The target was a bacterial Pleckstrin homology domain-containing protein from Archaea.

Target sequence: MDMGFFSKNDIRMEEDAFIFKSKYFSYEIPYTDIKDVKLRDDIDLGRMITGTSGALSHYGNFKNDDYGSYDVIFHVTAKLLIVLEFGEEKHVVFNMGNVESTKDFYKKLKGKARLL

Starting minibinder: DDDEDIYLSEEEYEEVERAYLEYLRRLARERGVTGSPRAAIAPDGRYTNSAYRRVFREFLRQWRAAKAA

Modelled complex:
Amino acid sequence: MDMGFFSKNDIRMEEDAFIFKSKYFSYEIPYTDIKDVKLRDDIDLGRMITGTSGALSHYGNFKNDDYGSYDVIFHVTAKLLIVLEFGEEKHVVFNMGNVESTKDFYKKLKGKARLL
Amino acid sequence: DDDEDIYLSEEEYEEVERAYLEYLRRLARERGVTGSPRAAIAPDGRYTNSAYRRVFREFLRQWRAAKAA
């Protein structure tokens, strides 16, 4: 049984780090390593290297011209995406399944990363 | 429209997942596209989340119309 987007992926904020995990990758990103957090209406997803592209969700390793190799966890129900840059030009792209939750998460994440 | 969240009921969720994957396979055959389902979504362009959402919305409209009939 496919448990879907919310049961297979772990996106959350802990006290000192942003957690971003899937069956294809596992990130624990200290807030101090976050360089930028942006909202985007659209991106060129590019090519899927390894991952799952179901009807409603995308998660896995992707590659495009804008970010190079990057990782995603997003649900297609919402147009809005969060793009997080960390470390040395590394990117991850995700949303929270609807626009309102995505905006709320974005605001909290920017606050924890102390970005203005 | 394109900016709004796509709503699915709990009843629709699982059935739509299976039906959409079949829809994409049929669309790929009709368009003469080989490879992944992604190619059916943007045969002449880049694979964007907007392009994906546009194809999914059309599928959902057709699927719901068929269920109502």
């Amino acid at each position: 049984m496919d448990m879907g987007f919310f049961s297979k992926n772990d996106i959350r904020m802990e006290e000192d780090a942003f957690i971003f995990k899937s069956k294809y990758f596992s990130y624990e990103i200290p807030y101090t390593d976050i360089k930028d957090v942006k909202l985007r209406d659209d991106i060129d997803l590019g090519r899927m290297i390894t991952g799952t592209s179901g009807a409603l969700s995308h998660y896995g390793n992707f590659k495009n011209d804008d970010y190079g190799s990057y990782d995603v966890i997003f649900h297609v129900t919402a147009k809005l995406l969060i793009v997080l840059e960390f470390g040395e030009e590394k990117h991850v792209v995700f949303n929270m399944g609807n626009v309102e939750s995505t905006k709320d998460f974005y605001k909290k994440l920017k606050g924890k990363a102390r970005l203005l | 429209d394109d900016d709004e969240d796509i709503y699915l009921s709990e009843e629709e969720y699982e059935e739509v997942e299976r039906a959409y994957l079949e829809y994409l396979r049929r669309l790929a055959r009709e368009r003469g596209v080989t490879g992944s389902p992604r190619a059916a979504i943007a045969p002449d362009g880049r694979y964007t989340n907007s392009a994906y959402r546009r194809v999914f919305r059309e599928f959902l409209r057709q699927w719901r119309a068929a269920k109502a009939a």

All structures and changes in binding described here were predicted by computation, not measured.

The first design changed binder isoleucine 6 to valine, threonine 34 to arginine, arginine 38 to phenylalanine and threonine 48 to serine. Ile6 had shared a backbone hydrogen bond with target Thr77, and Thr48 had rested against target Ile43; the others had no steady partner. Following these substitutions, the binder was predicted to bind less tightly than the start, which remained the running best. No reliable placement on the target emerged to explain why.

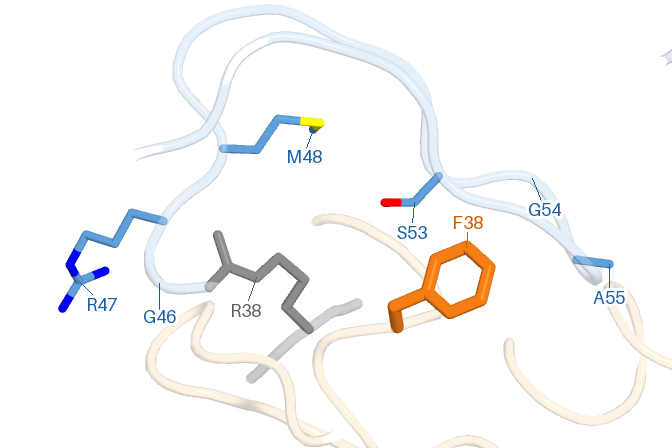
Arginine 38 (gray) to phenylalanine (orange), with target Met48, Ser53 and Gly54 (blue). In every panel, a dashed line is a polar contact in that particular model; the text follows the consensus of the predictions, so the two can differ.

Next came arginine 38 to asparagine and asparagine 49 to leucine. In helix 3, Asn49 had hydrogen-bonded to the target backbone at Asp41, Ile43 and Lys79. This variant showed better predicted binding and became the running best. Leu49 nestled against target Phe74, Lys79 and Leu81, while Asn38 made only glancing contact. Hydrophobic burial may have outweighed the lost bonds, though neither substitution was tested alone.

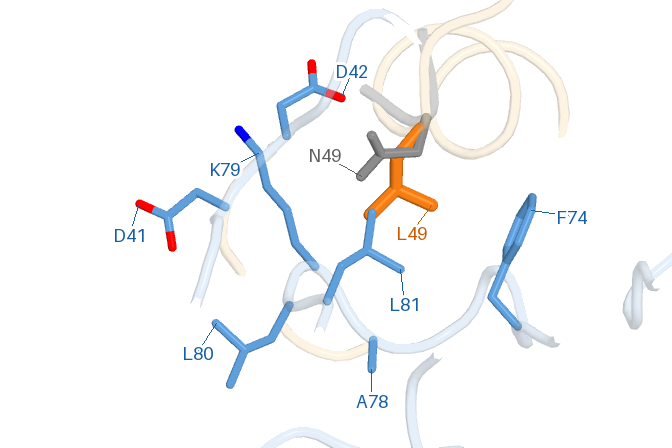
Asparagine 49 to leucine, with target Phe74, Lys79 and Leu81.

Tyrosine 47 to glutamate accompanied phenylalanine 56 to tryptophan. The loop tyrosine had touched target Leu45, Met48 and Phe62; the phenylalanine, target Leu56 and Val76. If both were made, binding was expected to be far poorer. Trp56 kept its neighbours, but Glu47 retained only a backbone bond to target Leu45. A carboxylate probably suited that hydrophobic patch badly.

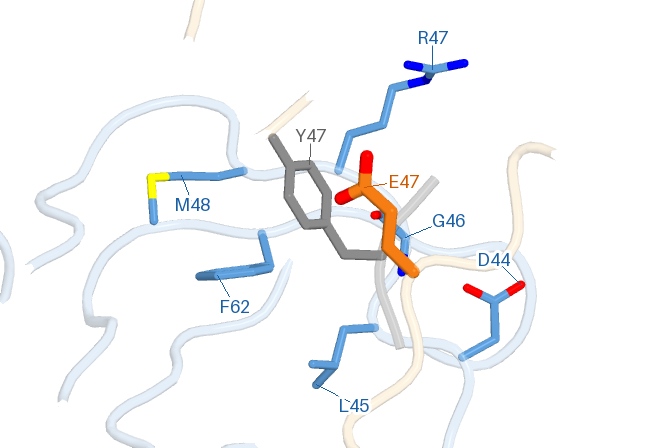
Tyrosine 47 to glutamate, with target Leu45, Met48 and Phe62.

Back on the running best, isoleucine 6 to asparagine joined leucine 21 to tryptophan. Ile6 had bonded to target Thr77, and Leu21 had grazed target Ala55. Should these be adopted, the prediction ran, the target would be held more weakly. Trp21 covered target Gly54 and Ala55, but Asn6 lost the backbone bond, perhaps loosening the binder's N-terminal loop.

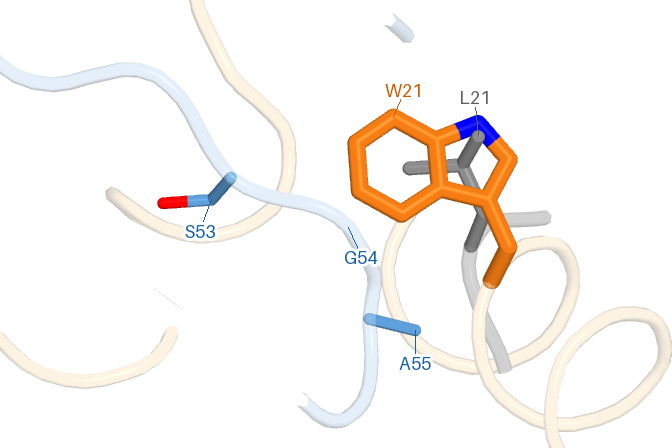
Leucine 21 to tryptophan, with target Gly54 and Ala55.

In that loop, another design changed aspartate 2 to phenylalanine and aspartate 5 to methionine. Asp2 had brushed target Lys79, and Asp5 had hydrogen-bonded to target Val99's backbone. Following these substitutions, modelled binding was far weaker. Both new residues only skimmed the target, and binder Ile6 lost its backbone bond, suggesting that Asp5 had anchored the loop.

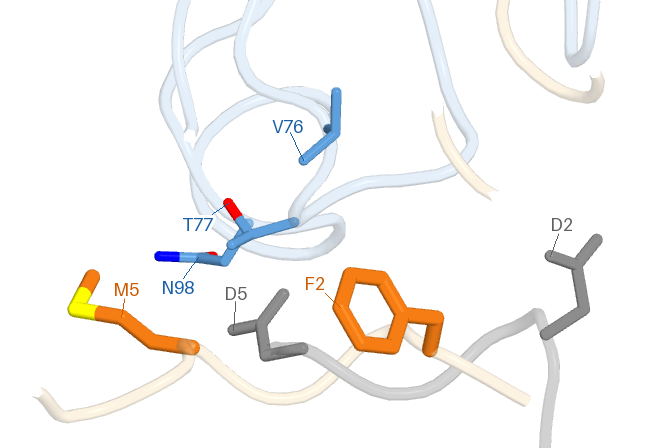
Aspartate 2 to phenylalanine and aspartate 5 to methionine, old binder overlaid on the new pose, with target Thr77 and Asn98.

One design combined tyrosine 13 to methionine, glycine 45 to asparagine, tyrosine 47 to histidine and tyrosine 52 to arginine. Gly45 had made little contact, but the tyrosines had met target His75, Phe62 and Phe74 respectively, among others. The variant showed far poorer computed binding. Met13 lost steady contact, His47 kept only a backbone bond, and Arg52 bonded to target His58 but left Phe74 and Val76. Lost hydrophobic packing was the likely cost.

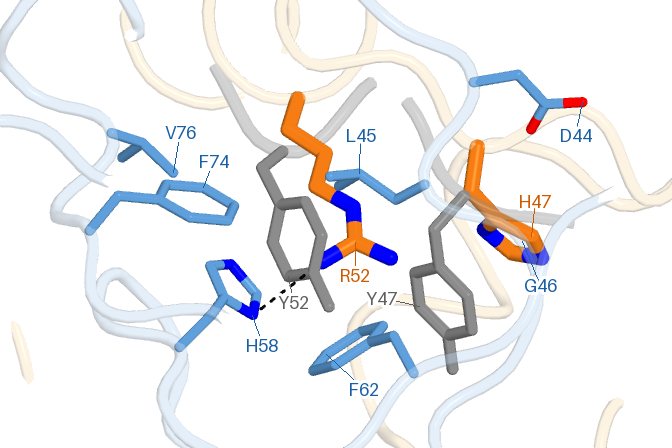
Tyrosine 47 to histidine and tyrosine 52 to arginine, with target Leu45, His58 and Phe74.

Isoleucine 6 to valine was paired with asparagine 38 to tyrosine. Ile6 had held target Thr77; Asn38, in helix 2, had grazed target Ser53, Gly54 and His58. If both were made, binding was predicted to be far poorer. Val6 preserved its contacts and Tyr38 gained some, so apart from a backbone bond lost between binder Tyr47 and target Gly46, the contacts explained little.

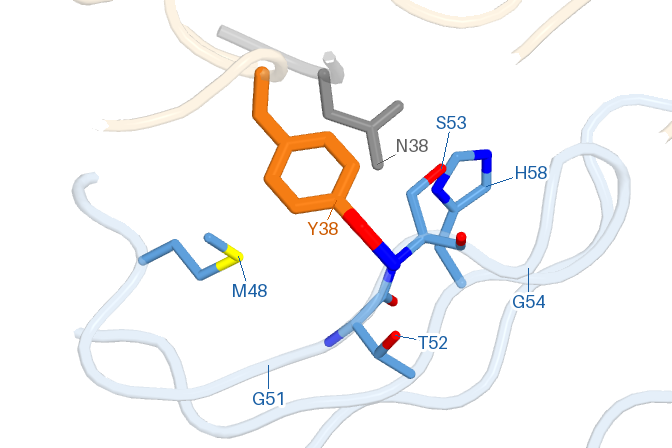
Asparagine 38 to tyrosine, with target Thr52, Ser53 and His58.

Arginine 46 to glutamine came with arginine 53 to tyrosine. Arg46 had formed a salt bridge with target Asp44, and Arg53 had bonded to the target backbone at Val76 and Thr77. Were these adopted, the target was expected to be held about equally tightly, so the running best stood. Tyr53 lay against target Thr77 and Lys79, and binder Thr48 against target Ile43 and Asp44, possibly offsetting the lost polar contacts.

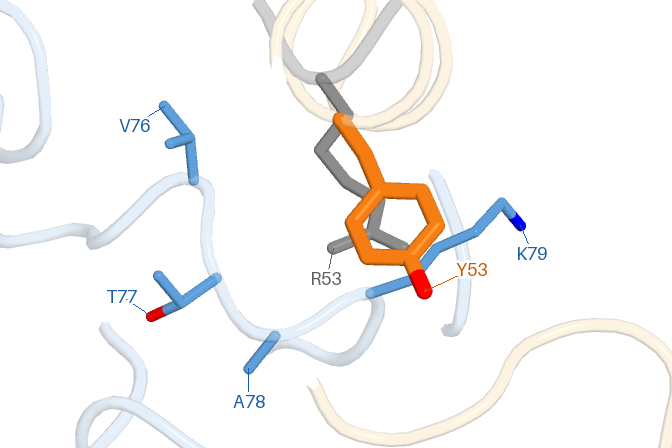
Arginine 53 to tyrosine, with target Thr77 and Lys79.

Tyrosine 47 to leucine and tyrosine 52 to methionine replaced rings that had both touched target Leu45. Following these substitutions, the binder was predicted to bind more tightly and became the running best. Leu47 bonded through its backbone to target Asp44 and Leu45, while Met52 fitted against target His58, Phe74 and Val76. Slimmer hydrophobic side chains may have let this region settle better.

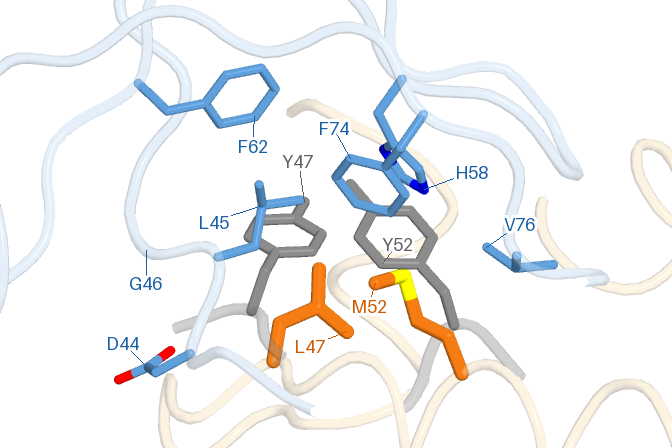
Tyrosine 47 to leucine and tyrosine 52 to methionine, with target Asp44, His58 and Phe74.

The next design changed leucine 47 to valine and arginine 53 to glycine. Leu47 had bonded to target Asp44 and Leu45; Arg53, to target Val76 and Thr77. The variant showed far poorer predicted binding. Val47 lost the Asp44 bond, and Gly53 scarcely reached the target. Unlike the earlier tyrosine, glycine offered no replacement packing and may have destabilized helix 3.

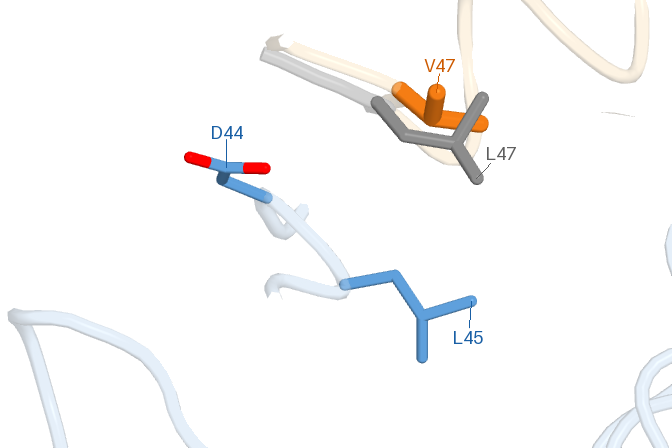
Leucine 47 to valine, with target Asp44 and Leu45.

Aspartate 3 to glutamate was tried with asparagine 38 to tyrosine. Asp3 had paired with target Lys79, and Asn38 by now bonded to target Gly54's backbone. If both were made, binding was expected to be poorer. Glu3 lost the salt bridge; Tyr38 reached target Ala55, but binder Leu49 lost a backbone bond. As before, the bulky ring may have disturbed backbone pairing elsewhere.

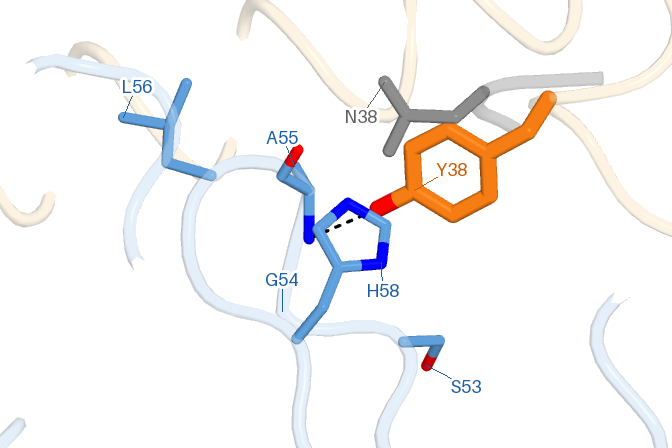
Asparagine 38 to tyrosine, with target Ala55 and His58.

Leucine 47 to alanine and threonine 48 to serine altered the loop running along target Ile43, Asp44 and Leu45. Should these be adopted, the modelling indicated, the target would be held more weakly. Ala47 lost the Asp44 bond and Ser48 made only light contact, so the smaller side chains probably supported the loop less well.

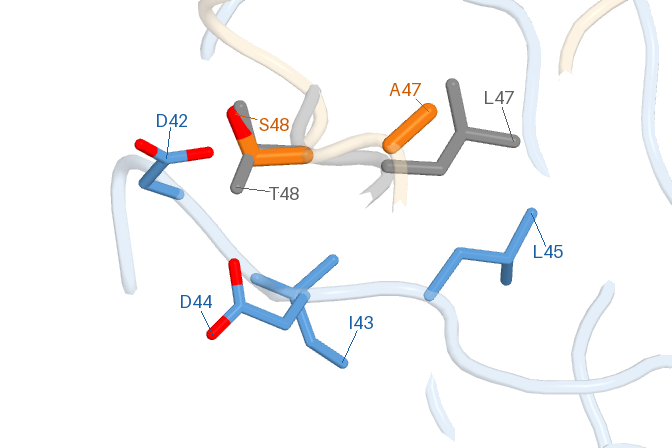
Leucine 47 to alanine and threonine 48 to serine, with target Ile43 and Asp44.

Aspartate 5 to lysine and leucine 47 to lysine replaced residues bonded to target Val99 and Asp44 respectively. Following these substitutions, the binder was predicted to bind less tightly. Both bonds disappeared, as did binder Ile6's backbone bond, again consistent with Asp5 anchoring its loop.

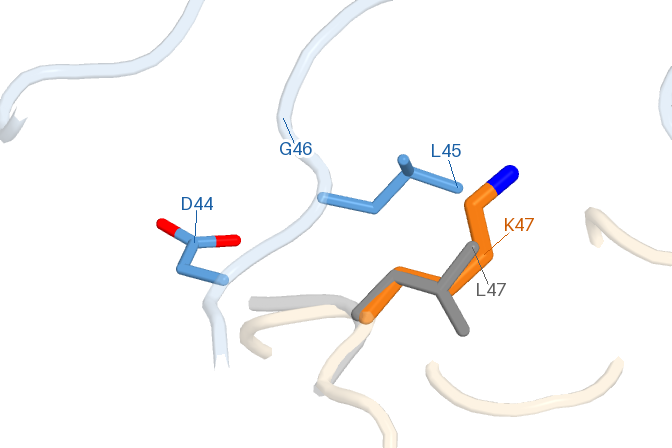
Leucine 47 to lysine, with target Asp44 and Leu45.

Another design combined leucine 21 to methionine, serine 36 to asparagine, serine 50 to arginine and phenylalanine 56 to leucine. Their respective target partners had been Ala55, Ser53 (faintly), Asp42 and Leu56. The variant showed better predicted binding and became the running best. Arg50 formed a salt bridge with target Asp42, Asn36 hydrogen-bonded to target Ser53, and Met21 additionally reached target Gly54. The new polar contacts plausibly helped, though none was isolated.

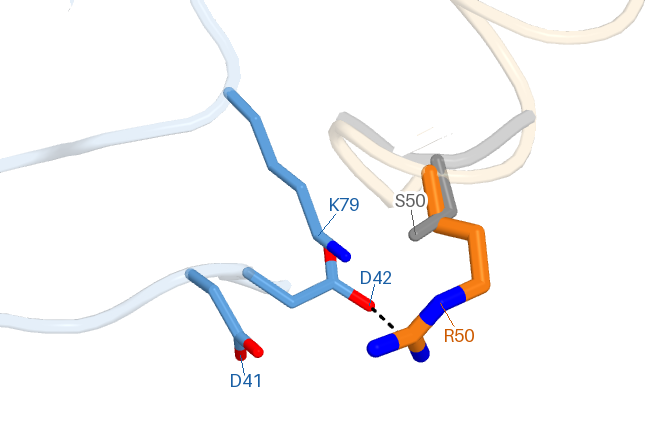
Serine 50 to arginine, with target Asp41, Asp42 and Lys79.

Then came aspartate 2 to glutamate, tyrosine 20 to leucine, arginine 46 to lysine and methionine 52 to arginine. The first three had met target Lys79 (lightly), Ala55 and Asp44; Met52 had covered target Leu45, His58 and Phe74. If these were made, binding was expected to be poorer. Lys46 lost the salt bridge, a loss tolerated earlier. Arg52 traded its packing for a bond to His58, suggesting that charge suited this site poorly.

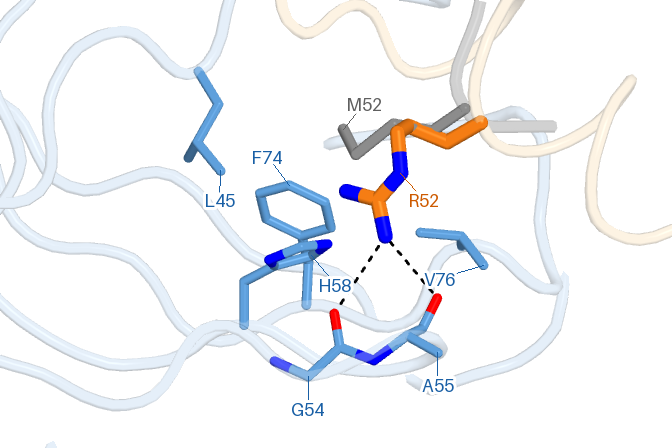
Methionine 52 to arginine, with target Leu45, His58 and Phe74.

A further design changed isoleucine 6 to arginine, leucine 8 to asparagine, tyrosine 13 to aspartate and leucine 47 to lysine. In helix 1, Tyr13 had contacted target Met1, Asp2, Leu56 and His75; Ile6 and Leu47 had made backbone bonds, and Leu8 little contact. Were these adopted, the target was predicted to be held far more weakly. Arg6 and Asn8 had no steady partners, Asp13 merely brushed target Leu56, and Lys47 lost target Asp44. The binder's N-terminal region had probably lost its grip.

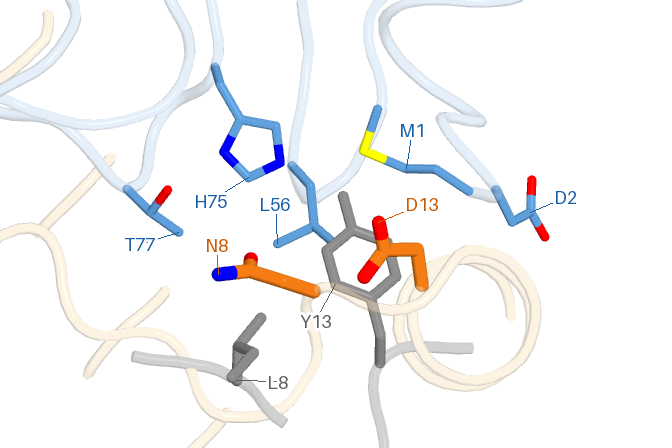
Tyrosine 13 to aspartate and leucine 8 to asparagine, with target Met1, Leu56 and His75.

The best design overall carried Met21, Asn36, Asn38, Leu47, Leu49, Arg50, Met52 and Leu56. It was predicted to bind far better than the start, with a confidently modelled interface.

Final sequence: DDDEDIYLSEEEYEEVERAYMEYLRRLARERGVTGNPNAAIAPDGRLTLRAMRRVLREFLRQWRAAKAA

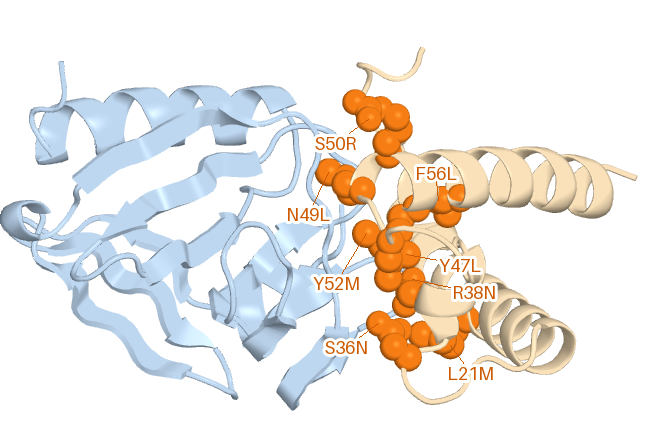
The final complex, target pale blue and binder pale orange, with side chains changed from the start as orange spheres.

With substitutions only ever tested in groups, the predictions favored a hydrophobic face on binder helix 3: leucine 49 against target Phe74 and Leu81, and methionine 52 against target Leu45, His58 and Phe74. Alongside, they favored leucine 47 and threonine 48 following the target's Ile43 to Leu45 loop, arginine 50 opposite target Asp42, a large side chain at 53, and compact hydrogen-bonding asparagines at 36 and 38. Binder Asp5, Ile6 and aromatic Tyr13 appeared worth keeping for their hold on target Val99, Thr77 and His75. The predictions disfavored designs that replaced those three or carried charged or smaller residues at 47, serine at 48, arginine at 52, glycine at 53 or an aromatic ring at 38.